Interviewer: The target is an archaeal protein containing the C-terminal nickel-binding domain of the transcription factor NikR.

Target sequence: MAASITISYERDATKGQISEIQHSFGDIISTFLHAHVDEDYCLEVIVVKGEADTIRKLVDAFRTNEYISQIKVSILKTPKKPST

Starting minibinder: NHKHVAQSLDVKEEDGIKKARFSVYIAEFDPDELEYKPIAVIADQEYDDIYQISDNVLKKLIAKVMEYSPRLDDEQALLLLPAIREVIEEIAN

The two are predicted to dock like this:
């Protein structure tokens, strides 16, 4: 399964927490983009490929972070199970 | 332990214009600071207006990411491009 995860968060409050979550799921992360918007917000795009359950755990880790204000997940829809 | 080819987009508004800087770099996680740190810069471009980051520009930047990262394949690039475009559109309003 492949997906993109987009999150937004406040710049000052969450820096180490977001990076730590990403690192703990580093095996499924293919790349990421970190956006700084003025001095107010950060946006992060994380592109992943791996087991659906592992991707769900990453999404849940972001969802439970109180400093993440928004999360969007886009999944590449395949008609059959993805190759490993 | 893992190194990622990563991207950054820094946007700053000056005089009503959203200027942008887009970078491609190799990132390594620093366990002491709990932060991904750039260890090499692959590309670094400034844009006087964020709207100058067109789809063609993004395709070239993503191709540069793929050149250095075997983990990012064509299928995943199809996810990455529209996701970055949505981020740019949200920032630009």
């Amino acid at each position: 399964m492949a997906a993109s995860i987009t999150i937004s968060y406040e710049r000052d409050a969450t820096k180490g927490q977001i990076s730590e979550i990403q690192h703990s799921f580093g095996d499924i992360i293919s790349t990421f983009l970190h956006a700084h918007v003025d001095e107010d917000y950060c946006l992060e795009v994380i592109v992943v490929k791996g087991e659906a359950d592992t991707i769900r755990k990453l999404v849940d880790a972001f969802r439970t972070n109180e400093y993440i204000s928004q999360i969007k997940v886009s999944i590449l829809k395949t008609p059959k199970k993805p190759s490993t | 332990n893992h190194k990622h080819v990563a991207q950054s987009l820094d946007v700053k508004e000056e005089d009503g214009i959203k200027k942008a800087r887009f970078s491609v770099y190799i990132a390594e996680f620093d366990p002491d600071e709990l932060e991904y740190k750039p260890i090499a810069v692959i590309a670094d471009q400034e844009y006087d207006d964020i709207y100058q980051i067109s789809d063609n520009v993004l395709k070239k930047l993503i191709a540069k990411v793929m050149e250095y990262s075997p983990r990012l394949d064509d299928e995943q690039a199809l996810l990455l491009l529209p996701a970055i475009r949505e981020v740019i559109e949200e920032i630009a309003n």

Designer: Every structure and binding effect we discuss is computed, and none has been measured.

Interviewer: What happens with Phe29→Tyr in the binder?

Designer: Predicted affinity is about the same. Phe29, on the binder's second strand, lies against Ser19, Glu20 and His23 of a target helix. Tyrosine keeps Ser19 and His23 but loses Glu20, and binder Tyr36 slips off His23. The ring seems to serve equally with or without a hydroxyl, and the starting design remains the template.

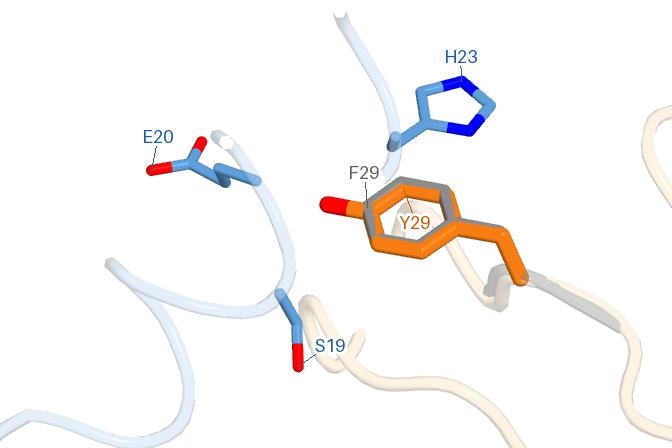
Phe29→Tyr beside target Ser19, Glu20 and His23, with the old side chain in gray, the new one in orange and target residues in blue. Only one of the repeated predictions is pictured each time, with dashes for its possible hydrogen bonds; the text counts only contacts that most of the models share.

Interviewer: And Leu79→Glu, on the binder's second helix?

Designer: It makes little difference to predicted binding. Leucine rests on target Ala2, Ala3 and Leu76, while glutamate keeps only Leu76. Binder Leu80 also loses target Thr31, and binder Gln76 gains a hydrogen bond to the backbone of target Val48. That bond may offset the lost packing, or the packing may matter little. Leu79 stays.

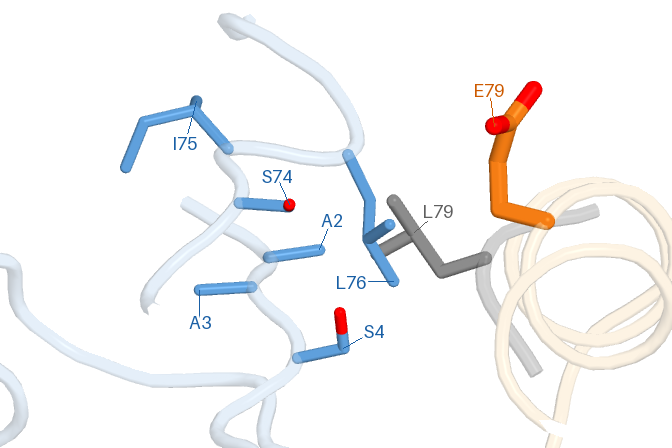
Leu79→Glu with target Ala2, Ala3, Ser4, Ser74, Ile75 and Leu76.

Interviewer: What does Val24→Ile + Gln76→Leu do?

Designer: Predicted affinity is higher, and this mutant becomes the template. On the second helix, binder Gln76 hydrogen-bonds to target Ser30 and leans on Val47 and Lys49. Leucine gives up the bond and keeps the packing. Position 24, on the second strand, has no lasting contact with the target as either residue. Perhaps a polar amide is a poor neighbor for Val47, or perhaps isoleucine steadies the binder's fold. Since they come together, neither substitution can take the credit.

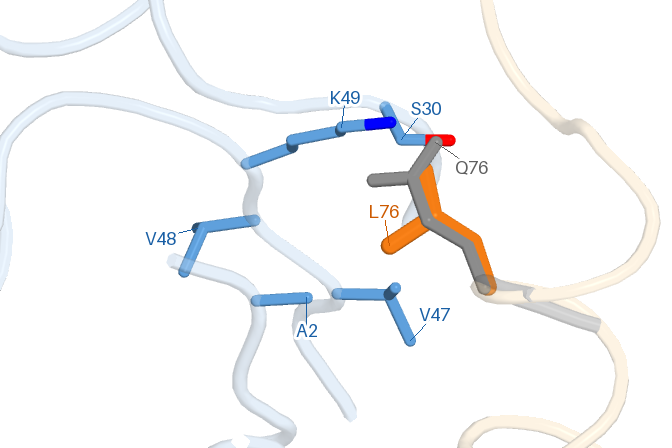
Gln76→Leu with target Ala2, Ser30, Val47, Val48 and Lys49.

Interviewer: How does Leu34→Gly compare with that template?

Designer: The two are about level in predicted affinity. Leu34, on the binder's third strand, only grazes target Gly16, Ser19 and Glu20, and so does glycine. Binder Glu35 loses its salt bridge to target Lys15, while binder Tyr36 picks up target Gln22. The leucine side chain probably contributes little, but the template keeps it.

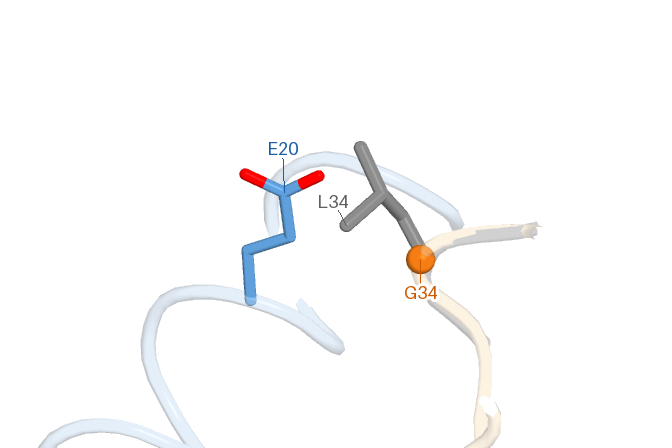
Leu34→Gly near target Glu20.

Interviewer: What about Glu13→Val + Tyr25→Arg?

Designer: Predicted binding hardly moves, so neither is adopted. Glu13, on the binder's first strand, makes a backbone hydrogen bond to target Asp38 while placing its negative charge near that aspartate. Valine keeps the bond, removes the like charge and packs against Asp38. On the second strand, arginine loses Tyr25's faint touch on target Phe32, and binder Tyr36 gains a hydrogen bond to the backbone of target His23. Any repulsion relieved may be mild, or the other substitution may cancel the benefit.

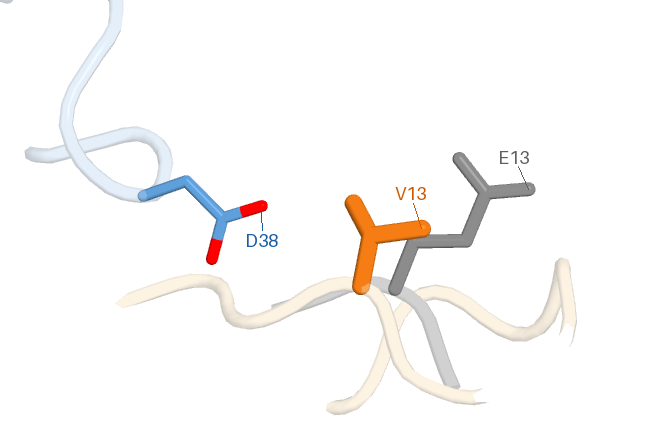
Glu13→Val beside target Asp38.

Interviewer: And Leu76→Ile + Ala83→Leu, both on the binder's second helix?

Designer: Predicted binding is weaker, and the template stands. Isoleucine keeps target Lys49 but trades Val47 for Ala2. Ala83 just brushes target Ser4, Thr6 and Val45, whereas leucine presses on Ser4. Nearby, binder Glu75 loses both its salt bridge to target Lys49 and its packing on target Leu76, and binder Leu79 leaves target Ala2. Binder Tyr36 gains contacts with target Gln22 and His23, evidently without making up the loss. I infer that the helix sits less well, though this mutant cannot say which substitution is responsible.

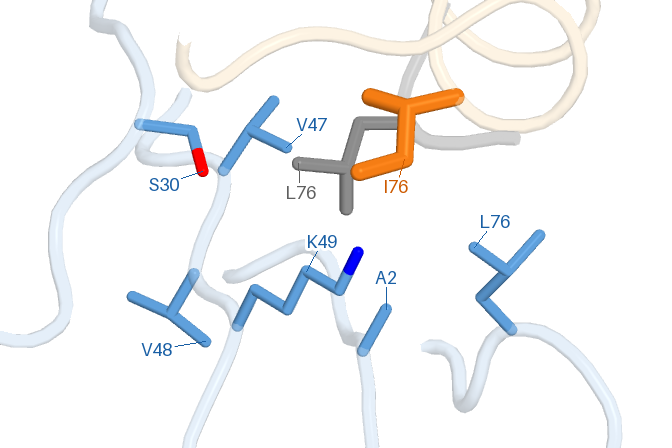
Leu76→Ile with target Ala2, Ser30, Val47, Val48, Lys49 and Leu76.

Interviewer: What if Phe29→Tyr + Leu34→Gly are combined?

Designer: There is no clear change in predicted affinity. Tyrosine adds target Glu20 to the Ser19 and His23 that phenylalanine touches in this template, and glycine only skims Gly16 and Ser19. This side of the interface appears tolerant, and neither substitution is carried forward.

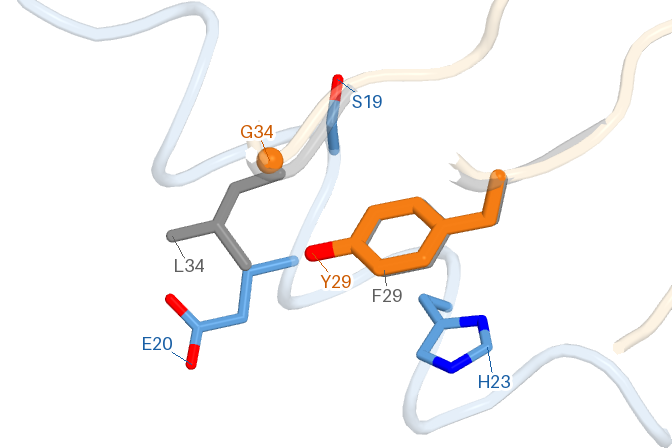
Phe29→Tyr + Leu34→Gly with target Ser19, Glu20 and His23.

Interviewer: How does Arg71→Tyr + Glu86→Asp fare?

Designer: Predicted binding is about as strong as before. From a binder loop, Arg71 hydrogen-bonds to the backbone of target Gly26, Asp27 and Ile29. Tyrosine loses those bonds, keeping only the one from its own backbone to Ser30. On the second helix, the shorter aspartate holds the salt bridge to target Lys72 without packing against it, and binder Glu90 gains a hydrogen bond to target Gln70. Arginine is well suited to backbone carbonyls, so the contacts don't readily explain why losing it costs so little. The template is unchanged.

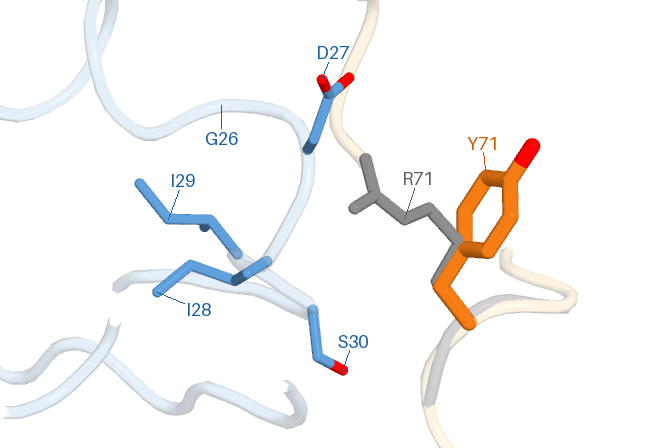
Arg71→Tyr with target Gly26, Asp27, Ile28, Ile29 and Ser30.

Interviewer: What comes of Ala83→Leu + Glu90→Asp?

Designer: This mutant has lower predicted affinity and is set aside. Leu83 again presses on target Ser4, and aspartate loses Glu90's light contact with target Tyr41, Leu43 and Gln70. Binder Tyr36 and Ser69 gain contacts elsewhere, but the earlier losses recur: binder Glu75 leaves target Lys49 and Leu76, and binder Leu79 leaves target Ala2. That repetition suggests bulk at 83 pushes the helix out of place, although Ala83→Leu never appears alone.

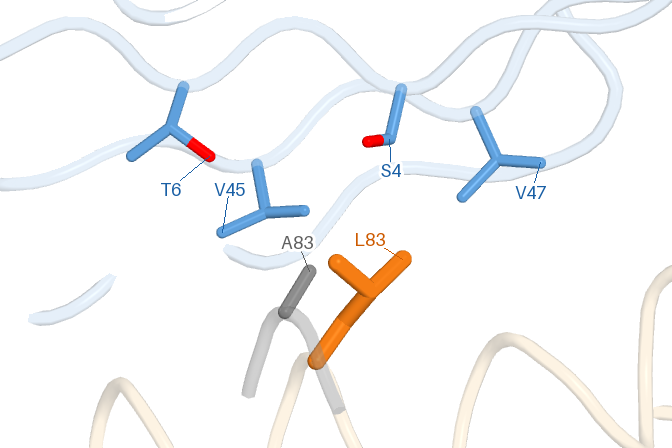
Ala83→Leu with target Ser4, Thr6, Val45 and Val47.

Interviewer: And Phe29→Tyr by itself on the current template?

Designer: Predicted affinity is essentially unchanged. Phenylalanine touches target Ser19 and His23, and tyrosine here touches only His23. The ring against His23 is the constant feature, while its other contacts come and go with little apparent effect. Phe29 stays.

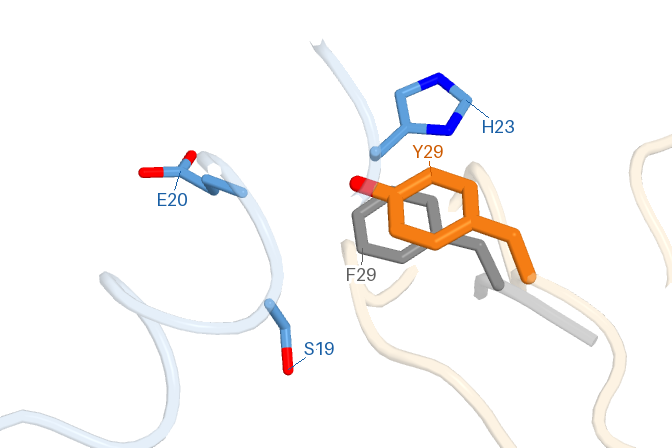
Phe29→Tyr against target Ser19, Glu20 and His23.

Interviewer: What about Ala6→Ser + Leu9→Gln, on the binder's first strand?

Designer: Predicted binding is much weaker, so both are dropped. Serine still lies on target Phe32. Glutamine, like leucine, packs on target Ala35 and pairs its backbone with His34 and His36. The losses are elsewhere: binder Val11 loses its backbone bond to target His36, binder Leu80 leaves Thr31, and binder Ile91 leaves Leu43. New contacts from binder Arg71 and Leu72 to target Ser30, and from Ala83 to target Val45, don't compensate. Polar groups are costly to bury against nonpolar surfaces such as Phe32 and Ala35, which may loosen the strand pairing, but I can't divide the blame between the substitutions.

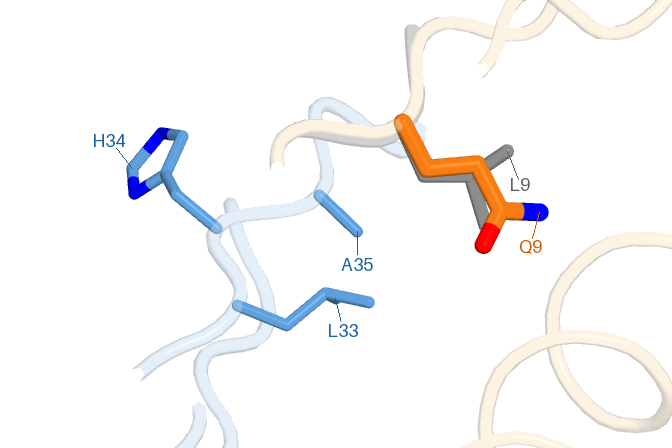
Leu9→Gln with target Leu33, His34 and Ala35.

Interviewer: And Val11→Ala + Asp73→Asn?

Designer: The mutant roughly matches the template in predicted affinity and doesn't replace it. Alanine keeps the first strand's backbone bonds to target His36 and Asp38, which don't directly involve the side chain. In the loop, neutral asparagine loses Asp73's salt bridge to target Lys49. Binder Glu35 and Ile91 lose target Lys15 and Leu43 respectively, while binder Ala83 gains Val45 and Glu90 bonds to Tyr41. These salt bridges look dispensable, perhaps because water competes for the charges.

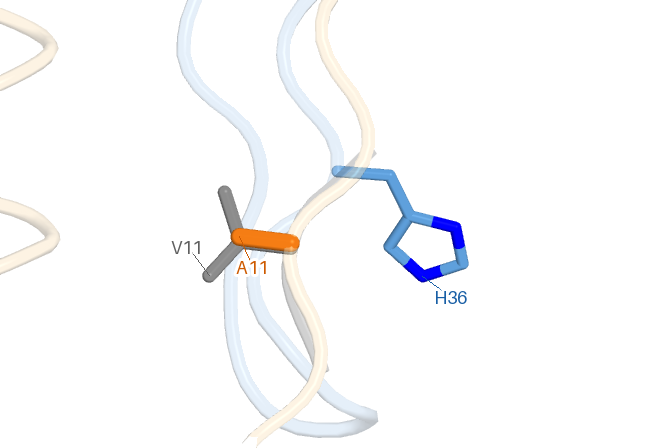
Val11→Ala beside target His36.

Interviewer: What does Tyr36→Phe + Glu86→Arg give?

Designer: Predicted binding is neither clearly stronger nor weaker. On the third strand, phenylalanine keeps Tyr36's contact with target Phe32 and adds Ser19, Gln22 and His23. Arginine still packs on target Lys72 but replaces the salt bridge with like charges, and binder Glu90 bonds to target Gln70. A packing gain could be cancelling a charge penalty, or both could be small. Neither substitution is kept.

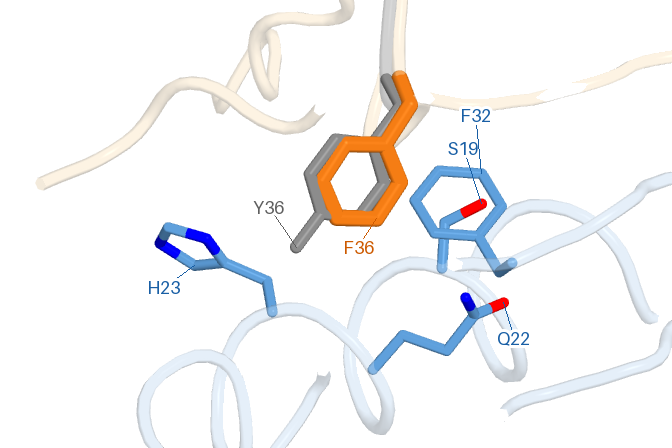
Tyr36→Phe with target Ser19, Gln22, His23 and Phe32.

Interviewer: What happens with Leu76→Ala in the binder?

Designer: Predicted affinity stays about where it is. Alanine gives up leucine's packing on target Val47 and Lys49, and only just reaches Ser30 and Val47. Binder Tyr36 gains a bond to the backbone of target His23, and binder Arg71 settles against Ser30. Leucine's bulk therefore seems inessential, and the earlier gain may owe more to removing glutamine or adding Ile24. The template retains leucine.

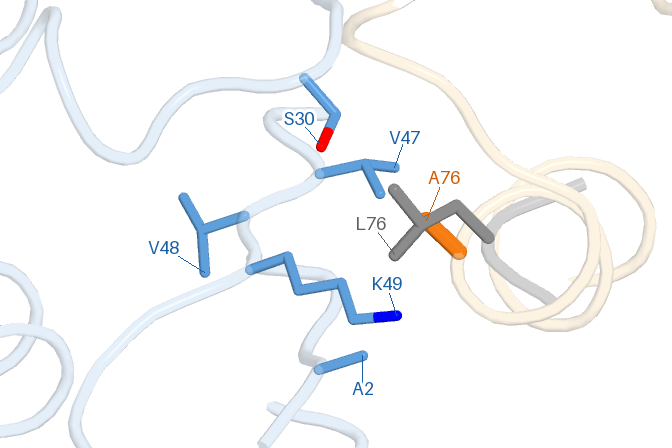
Leu76→Ala with target Ala2, Ser30, Val47, Val48 and Lys49.

Interviewer: And Asn1→Ser, at the binder's N-terminus?

Designer: Predicted binding is stronger, making this the new template. Neither asparagine nor serine holds a steady contact with the target, so the contacts offer no explanation.

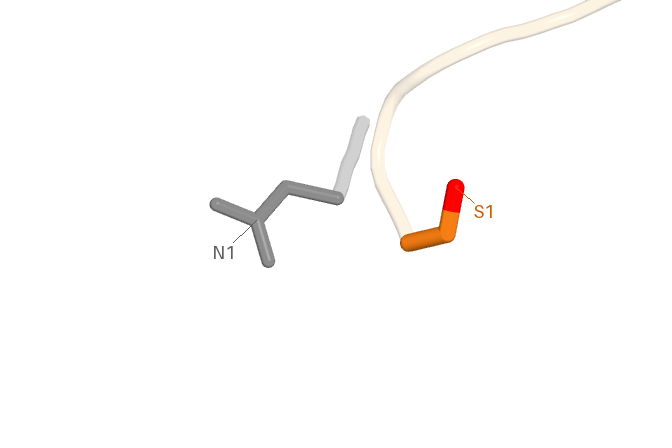
Asn1→Ser, with no target residue near enough to be drawn.

Interviewer: How about Phe29→Tyr + Ser69→Asn?

Designer: No real shift appears in predicted affinity, and the template stays. Both rings lie on target Ser19, Glu20 and His23. In the binder's loop, asparagine turns Ser69's faint touch on target Ser30 into a hydrogen bond to its backbone. Binder Glu90 bonds to target Gln70, while binder Leu34 and Glu35 lose their packing on target Glu20 and Lys15. These small exchanges may simply balance.

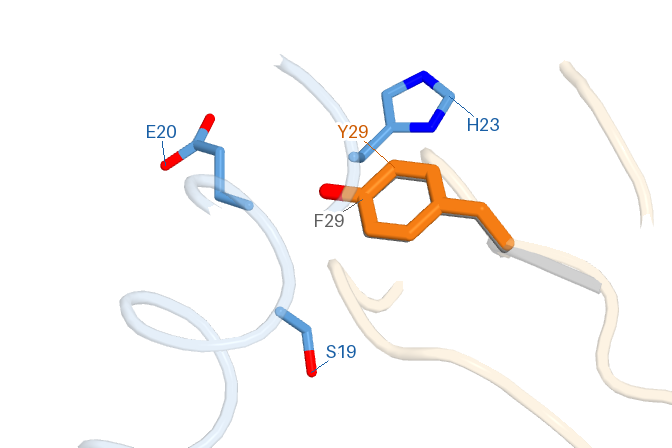
Phe29→Tyr near target Ser19, Glu20 and His23.

Interviewer: Which design is best overall?

Designer: The one carrying Asn1→Ser + Val24→Ile + Gln76→Leu. Its predicted affinity is higher than the starting design's, and its interface is modelled with confidence.

Final sequence: SHKHVAQSLDVKEEDGIKKARFSIYIAEFDPDELEYKPIAVIADQEYDDIYQISDNVLKKLIAKVMEYSPRLDDELALLLLPAIREVIEEIAN

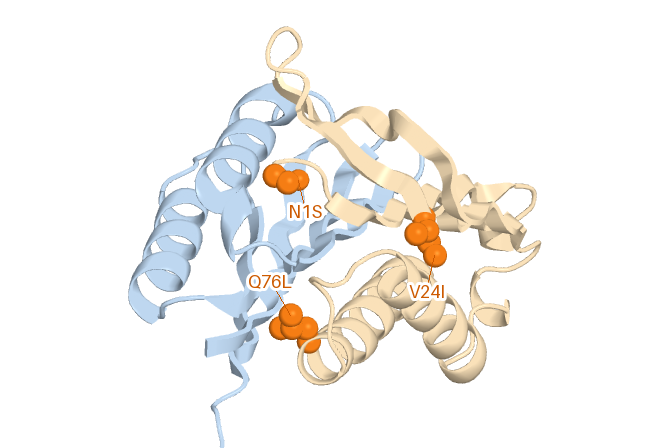
The final complex, with the target in pale blue, the binder in pale orange and the side chains that differ from the start as orange spheres.

Interviewer: What does this target want from a binder?

Designer: The predictions favor a strand that pairs with the target's backbone at Phe32, His34, His36 and Asp38, through binder positions 7, 9 and 11, with nonpolar side chains at 6 and 9. Beside it, the modelled helix covers the target's sheet with hydrophobic residues: Leu80 on target Thr31 and Val47, Ile84 on Leu33, and Val87 and Ile91 on Leu43. Those positions are never varied, so their importance is inferred from contacts alone. Leucine or alanine suits binder position 76, and either phenylalanine or tyrosine serves at 29 and 36, facing target His23 and Phe32.

The predictions are tolerant of changes to individual salt bridges and loop hydrogen bonds. What they disfavor, though only in paired substitutions, is a bulky residue in place of binder Ala83 and, above all, polar residues at binder positions 6 and 9 together.